The starting design is a nanobody modelled side-on against its target, a MarR-type helix-turn-helix domain from Spirochaetaceae, with framework residues sharing the interface with the CDR loops.

Target sequence: MFKLDDCVYYMATLGLKKVTDTYNKTFIKYGATRVQWIALYYIKKSQGIRQMDLADMMESQETTIARLINRMEKNRLIEKQHDPQDGRAVKLYCTDQGNELFKELLPVCKNFFKNITTDISKEDLDTFKNVLDKLVENSMNHLI

Starting nanobody: EVQLVESGGGLVQAGGSLRLSCVASGITKNFYYAAWYRQPPGNERDWVATIRLGTTIYADSVKGRFTVSRDNAKNTLYLQMNSLEPEDTATYYCWDGRYDIWGQGTLVTVSS

Backbone model:
Amino acid sequence: MFKLDDCVYYMATLGLKKVTDTYNKTFIKYGATRVQWIALYYIKKSQGIRQMDLADMMESQETTIARLINRMEKNRLIEKQHDPQDGRAVKLYCTDQGNELFKELLPVCKNFFKNITTDISKEDLDTFKNVLDKLVENSMNHLI
Amino acid sequence: EVQLVESGGGLVQAGGSLRLSCVASGITKNFYYAAWYRQPPGNERDWVATIRLGTTIYADSVKGRFTVSRDNAKNTLYLQMNSLEPEDTATYYCWDGRYDIWGQGTLVTVSS
Repeated sequence: MFKLDDCVYYMATLGLKKVTDTYNKTFIKYGATRVQWIALYYIKKSQGIRQMDLADMMESQETTIARLINRMEKNRLIEKQHDPQDGRAVKLYCTDQGNELFKELLPVCKNFFKNITTDISKEDLDTFKNVLDKLVENSMNHLI
Repeated sequence: EVQLVESGGGLVQAGGSLRLSCVASGITKNFYYAAWYRQPPGNERDWVATIRLGTTIYADSVKGRFTVSRDNAKNTLYLQMNSLEPEDTATYYCWDGRYDIWGQGTLVTVSS
């Protein structure tokens, strides 16, 4: 008999939703949002990333990311550069202010993930990450 | 304890191809979040390509010419570089996002 709540995929989605909600609240004290932090992280790690590729990395729609990026630009956290050879291509870079916010938020992020992994071994965490990677790989390989 | 070793660099003519490899040793089992960077002579290190959970993204300057991939059975990350240009001359570095570690680099020289 199929039991939805016994499905590892479904349980993972529900559990991670609750974790994400808590993570969102963590950034409020610093005048930031979870999605701003994540966008800032990827832009800093991949200077010159196209806005459309950032959307792919964040598993979000391009219009959602465009609104986020516009807000971050207004707050001087990032800057846009249009490709002169492709006027629709938008490349993203961190500003000095964005780099300073990154430095402020990084320990916040580290502390959050340290806290939610309390009493979970490194071996179990590594297994979870490897299982997740395999689930993604299997889902892609069996699409026909 | 986790180490990354790049290889496959060398001298190649413009328009040629190279495949770079990055082999992880130690307790690393998968490259589920990894990237390639490059440092041209006398310049800062630039982002080249990223792979994370099946998603691949590329710097504009290499899109369409370079391909990042992995072989989990060999614990190896690859960068296939086609249609090389002199501007691609750089030391190429592998980065593992799980451990925030870098390899020692492999030099690619593209002659005109």

The structures are computed, and so is every gain or loss of binding described here; nothing has been measured. Numbering runs sequentially along each chain, not by an antibody scheme, and residues belong to the nanobody unless assigned to the target.

In CDR1, Asn30 hydrogen-bonds to target Asn130, and Tyr32 lies against target Lys129 and Asp133. In CDR2, Thr50, Arg52 and Ile57 gather around target Met57, with Arg52 hydrogen-bonding to that residue's backbone and to target Tyr42. From the framework, Tyr37 and Trp47 meet target Lys45 and Ser46, and Asp60 pairs with target Arg50. Each mutant is compared with the template, the best design up to that point.

The first mutant combines Tyr32 to Glu, Tyr33 to Phe, Arg52 to Ser and Tyr58 to His. Predicted binding is reduced, and no reliable pose emerges. Serine is probably too short to make the hydrogen bonds of Arg52, and glutamate puts a negative charge where a ring lay against target Asp133. Either could contribute, but the mutations cannot be separated.

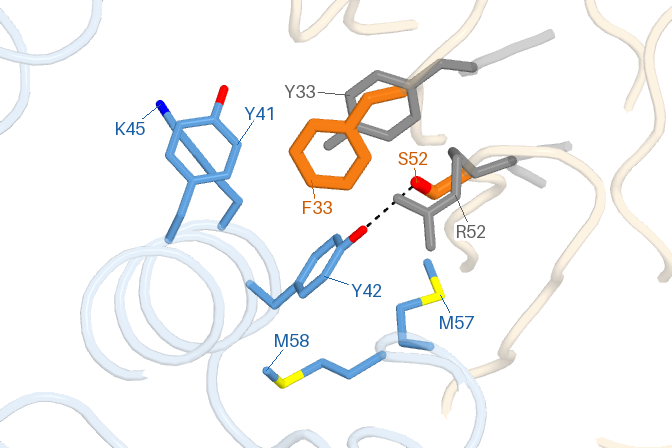
Arg52 to Ser and Tyr33 to Phe near target Tyr41, Tyr42 and Met57, with old side chains gray, new ones orange and target residues blue. Each close-up shows one of several predicted models, with close polar atoms joined by dashes; the discussion ignores those that don't recur across predictions.

With Asn30 to Gln, Tyr32 to Trp, Tyr33 to Leu and Arg98 to Lys, predicted binding is reduced. The model cannot place this mutant with confidence. Longer or bulkier side chains at 30 and 32 may fit poorly against the target helix bearing Lys129, Asn130 and Asp133; Tyr33 and Arg98 had only grazed the target.

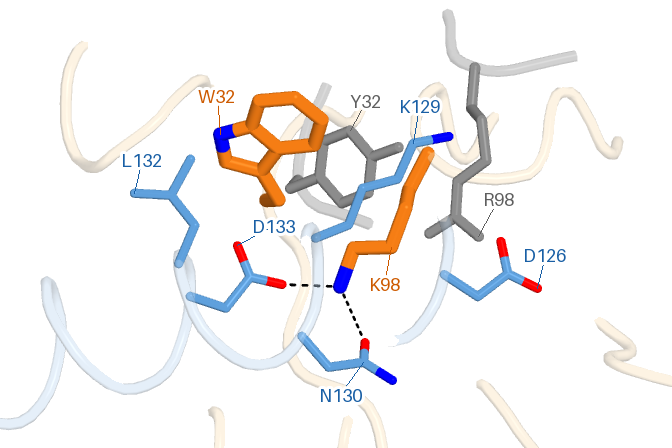
Arg98 to Lys and Tyr32 to Trp beside target Asp126, Lys129, Asn130 and Asp133.

Tyr33 to Leu alone improves predicted binding. The tyrosine only brushed target Tyr41 and Tyr42, and the leucine makes no lasting contact, so the benefit seems indirect. Removing the ring may let CDR1 settle differently: Asn30 gains a hydrogen bond to target Asp133, and Tyr32 gains one to target Asp126, although Tyr37 loses its bond to the target's Lys45 backbone. This mutant becomes the template.

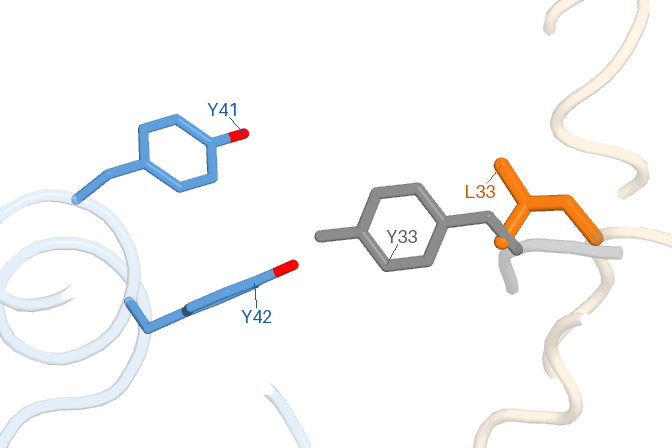
Tyr33 to Leu beside target Tyr41 and Tyr42.

The next mutant carries Tyr32 to Arg, Arg52 to Leu, Leu53 to Phe and Ile57 to Leu. Predicted binding is greatly reduced, with no dependable pose. In the template, Arg52 forms a salt bridge with target Glu59 as well as its hydrogen bonds, and a leucine side chain can supply neither. The other mutations also alter residues that touch the target, so the cause may be shared.

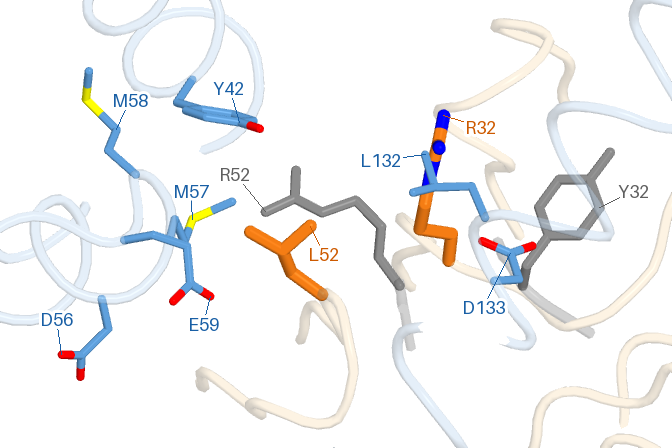
Tyr32 to Arg and Arg52 to Leu, with target Tyr42, Met57, Glu59 and Asp133.

Lys29 to His, Asn30 to Leu, Tyr32 to Asn and Arg52 to Val together bring a large reduction in predicted binding. Again the placement is uncertain. Hydrocarbon side chains replace the polar groups that bonded to target Asp133, Tyr42 and Met57, which plausibly weakens the CDR1 and CDR2 contacts at once.

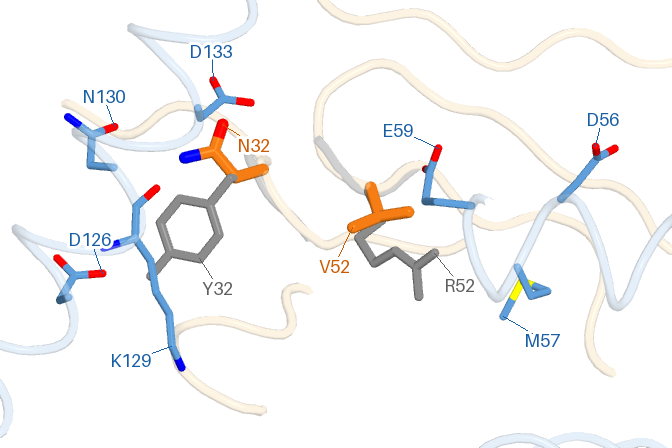
Tyr32 to Asn and Arg52 to Val, laid onto the template's pose, with target Met57, Glu59, Asp126 and Asp133.

When Ile57 to Val is paired with Arg98 to Tyr, predicted binding is reduced. The valine still rests on target Met57 and also touches target Asp56. At 98, in CDR3, contact moves from target Asp126 to Lys129, while Tyr32 loses its hydrogen bond to target Asp126. The pair leaves open which mutation is costly.

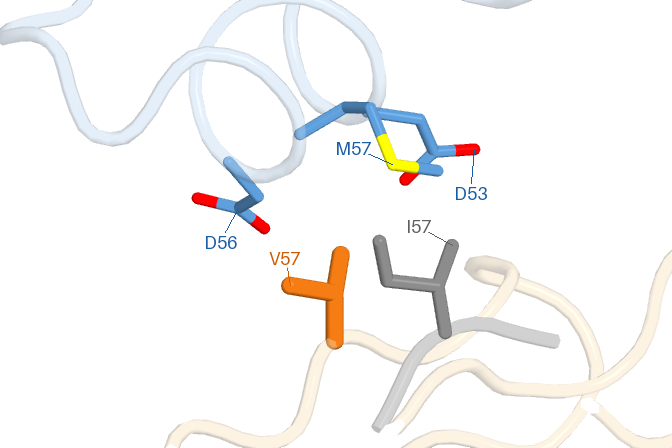
Ile57 to Val beside target Asp53, Asp56 and Met57.

Lys29 to Leu by itself reduces predicted binding. The lysine lay against target Asn130, whereas the leucine finds no stable partner. The hydrogen bonds from Tyr32 to target Asp126 and from Thr55 to target Glu59 also disappear, suggesting that the lysine helps to seat this template.

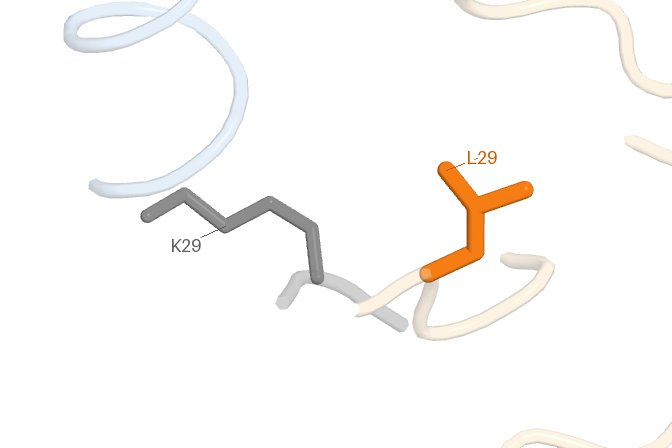
Lys29 to Leu, with the template laid onto the mutant's pose and no target residue near enough to draw.

For Asn30 to Arg, Tyr32 to Trp, Leu53 to Ser and Ile57 to Thr, predicted binding is sharply reduced. No convincing complex is modelled. The larger CDR1 side chains may crowd the target around Asn130 and Asp133, while serine and threonine offer less nonpolar surface where Leu53 met target Asp133 and Ile57 met target Met57.

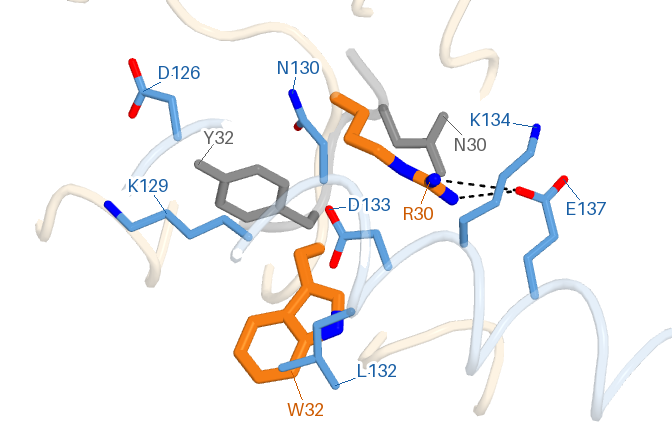
Tyr32 to Trp and Asn30 to Arg along target Asp126, Lys129, Asn130 and Asp133.

Combining Phe31 to Asn with Ile57 to Val reduces predicted binding and leaves the pose unresolved. Phe31 had no persistent contact, though it may support the loop's shape. Valine is a carbon shorter than isoleucine and may cover target Met57 less well.

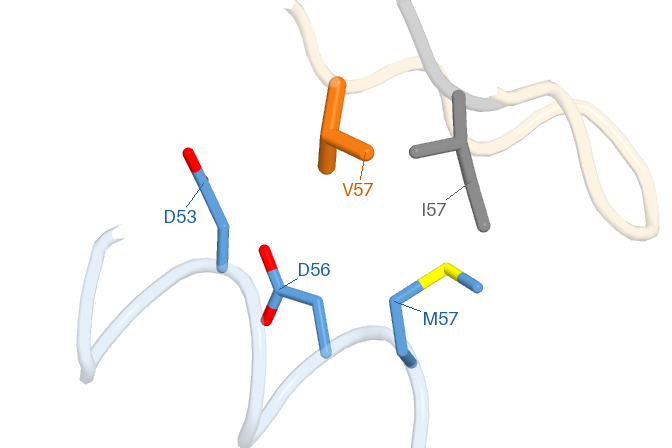
Ile57 to Val, with target Asp53, Asp56 and Met57.

A mutant with Lys29 to Ser, Arg52 to Tyr, Tyr58 to Arg and Tyr99 to His shows reduced predicted binding. Tyr52 leans on target Met57 but lacks the arginine's hydrogen bonds and salt bridge, and Ser29 gives up the contact with target Asn130. Positions 58 and 99 remain peripheral. New packing by Trp47, Thr55 and Asp60 apparently does not compensate.

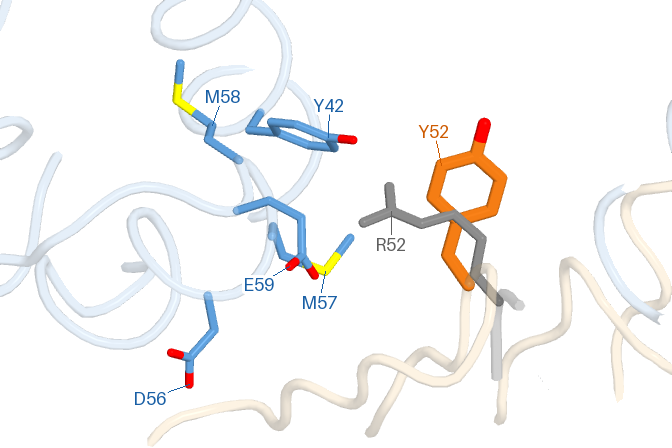
Arg52 to Tyr among target Tyr42, Asp56, Met57 and Glu59.

After Gly54 to Tyr, predicted binding is reduced. The glycine scarcely touched target Asp133; the ring reaches target Met140, and the nanobody shifts. Tyr37 recovers its bond to the target's Lys45 backbone, but Tyr32 loses target Asp126 and Asn130, and Leu53 leaves target Asp133. The new hydrophobic contact seems not to repay the displacement, and the loop may also need glycine's flexibility.

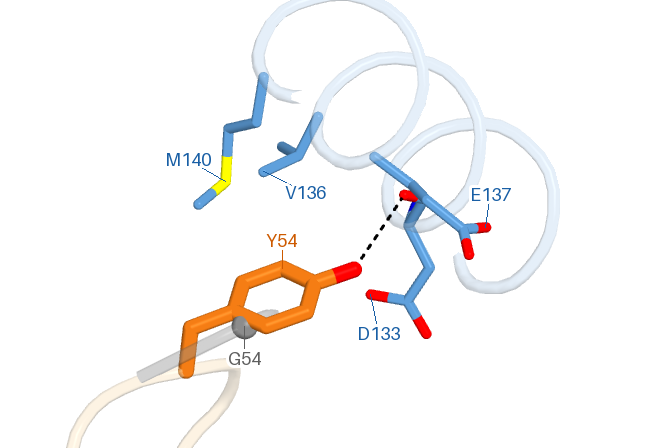
Gly54 to Tyr near target Asp133, Val136, Glu137 and Met140.

Thr55 to Val together with Arg98 to Tyr improves predicted binding. Valine has threonine's shape without its hydroxyl, and trades a hydrogen bond to target Glu59 for packing against target Asp56 and Met57. Tyr98 leaves target Asp126 to lie along target Lys129 and hydrogen-bond to it, an uncharged ring being a plausible partner for a lysine.

The pose shifts here too, restoring the contacts of Tyr37, Trp47 and Arg52 with target Lys45, Ser46 and Met57 while Tyr32 loses much of its packing. Neither mutation can be credited alone, and both enter the template.

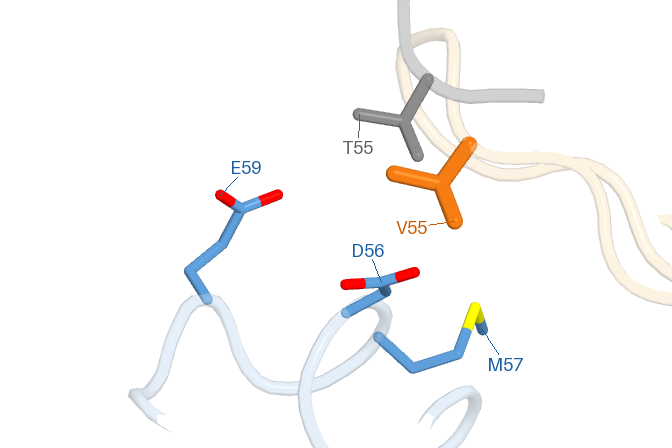
Thr55 to Val beside target Asp56, Met57 and Glu59.

With Lys29 to Leu and Tyr32 to Asp, predicted binding is reduced. Position 29 now has no stable contact as either residue. Asp32 forms a salt bridge with target Lys129, replacing the tyrosine's packing there and its hydrogen bond to target Asn130. Asn30 also loses target Asn130, and Val55 loses target Asp56. The new charge may be less useful than it looks, since target Asp126 and Asp133 flank the lysine.

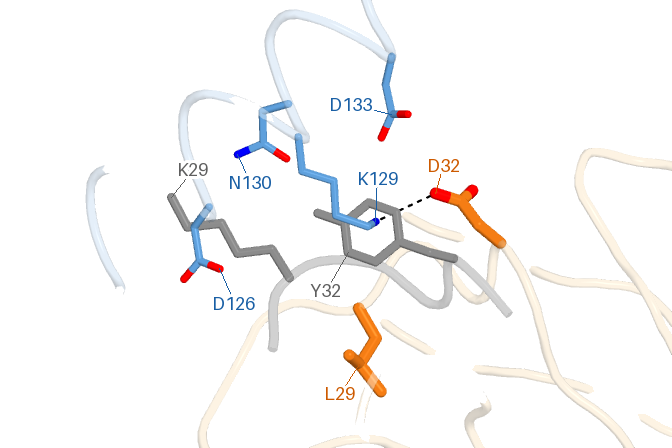
Tyr32 to Asp and Lys29 to Leu, with target Asp126, Lys129, Asn130 and Asp133.

Phe31 to Asn on its own reduces predicted binding. Neither side chain holds a steady contact, and Tyr32 actually gains packing and a hydrogen bond at target Asp133. The contacts do not explain this result.

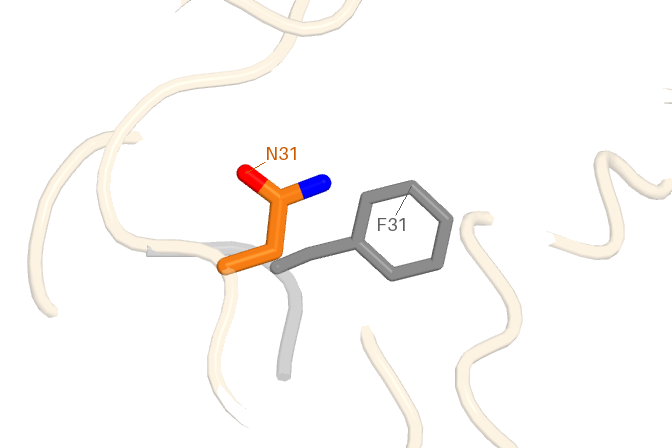
Phe31 to Asn, with no target residue close enough to be shown.

Ile57 to Val, taken singly, reduces predicted binding. Isoleucine spans target Ile49, Asp53 and Met57, but valine no longer reaches target Ile49. Although Arg52 gains a hydrogen bond to target Tyr42 and Trp95 meets target Tyr41, the missing methyl group appears to matter more, in keeping with the earlier mutants containing Val57.

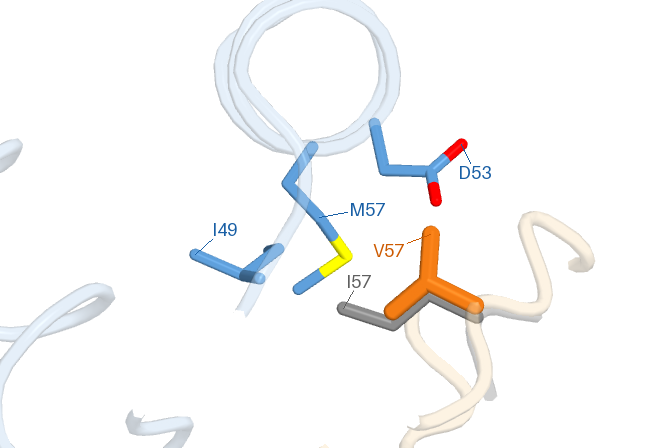
Ile57 to Val against target Ile49, Asp53 and Met57.

The mutant combining Lys29 to Leu, Phe31 to Asn, Tyr32 to Gly and Arg52 to Lys has improved predicted binding. Gly32 abandons the tyrosine's contacts, Leu29 stays clear of the target, and Asn31 now packs against target Asp133 and hydrogen-bonds to it. Lys52 keeps the arginine's packing and backbone bond at target Met57, lacks its salt bridge to target Glu59, and adds a hydrogen bond to target Tyr42. Leu33 and Trp95 come to rest on target Tyr42 and Tyr41, respectively.

Leu29 and Asn31 were each unfavorable alone, so context evidently matters. Removing the ring at 32 may free the loop to present Asn31, though no mutant isolates that effect. All four mutations pass into the template.

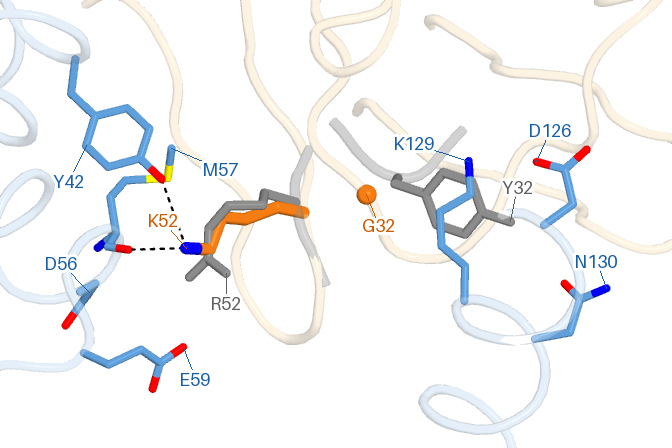
Arg52 to Lys and Tyr32 to Gly, with target Tyr42, Met57, Glu59, Lys129 and Asn130.

Leu53 to Lys with Tyr99 to Leu reduces predicted binding. Leu53 only skimmed target Glu59 and Val136, as Tyr99 did target Lys122 and Asp126, and neither replacement finds a partner. Asn31 loses target Asp133 and Trp47 loses target Ile49, so these marginal residues may help position others.

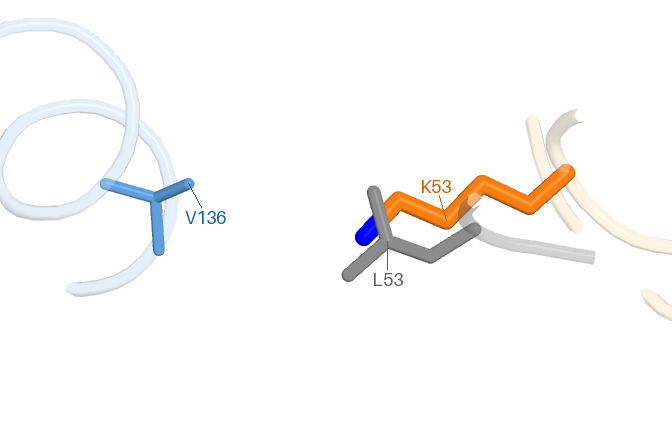
Leu53 to Lys near target Val136.

Lys52 to Tyr reduces predicted binding greatly. The ring still packs on target Met57, but the hydrogen bonds to its backbone and to target Tyr42 are gone. Thr50 also leaves target Met57, and Asn31 loses its bond to target Asp133. This single mutation suggests that packing is insufficient here, and that the site suits a flexible, positively charged hydrogen-bond donor.

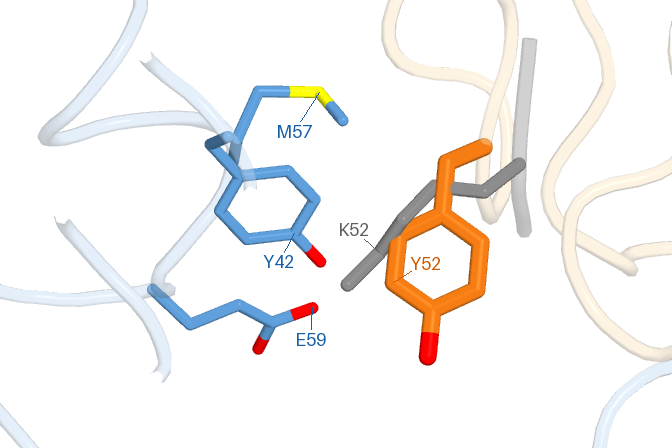
Lys52 to Tyr beside target Tyr42, Met57 and Glu59.

The best design overall carries Leu29, Asn31, Gly32, Leu33, Lys52, Val55 and Tyr98. Its predicted binding is greatly improved over the start, although the modelled interface is only moderately confident.

Final nanobody: EVQLVESGGGLVQAGGSLRLSCVASGITLNNGLAAWYRQPPGNERDWVATIKLGVTIYADSVKGRFTVSRDNAKNTLYLQMNSLEPEDTATYYCWDGYYDIWGQGTLVTVSS

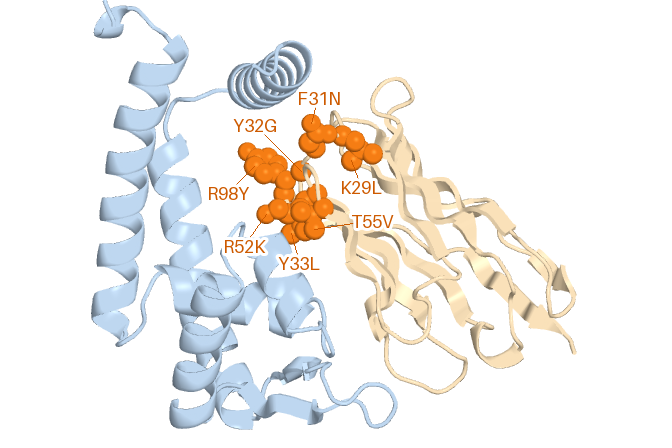
The whole final complex, target pale blue and nanobody pale orange, with side chains that differ from the start as orange spheres.

Against this target, the predictions favor a CDR2 built around target Met57. Position 52 needs a long, basic side chain, lysine or arginine, able to hydrogen-bond to that backbone and to target Tyr42. Thr50, Val55 and Ile57 supply the surrounding packing, with isoleucine long enough to reach target Ile49. In CDR1 they favor compact amides at 30 and 31 for target Asn130 and Asp133, the latter in company with Gly32, and leucine over tyrosine at 33. Tyr37, Trp47, Asp60, Trp95 and Asp100 complete the modelled interface, the aspartates pairing with target Arg50, Lys91 and Lys110, though none of these positions was varied.

The predictions disfavor an aromatic ring at 52 or 54 and a shorter side chain at 57. Short or nonpolar residues at 52, and charged or bulkier ones at 32, also fare poorly, but were seen only in combinations. CDR1 mutations are best judged together, since a residue that lowers predicted binding alone can belong to a better loop when its neighbors change.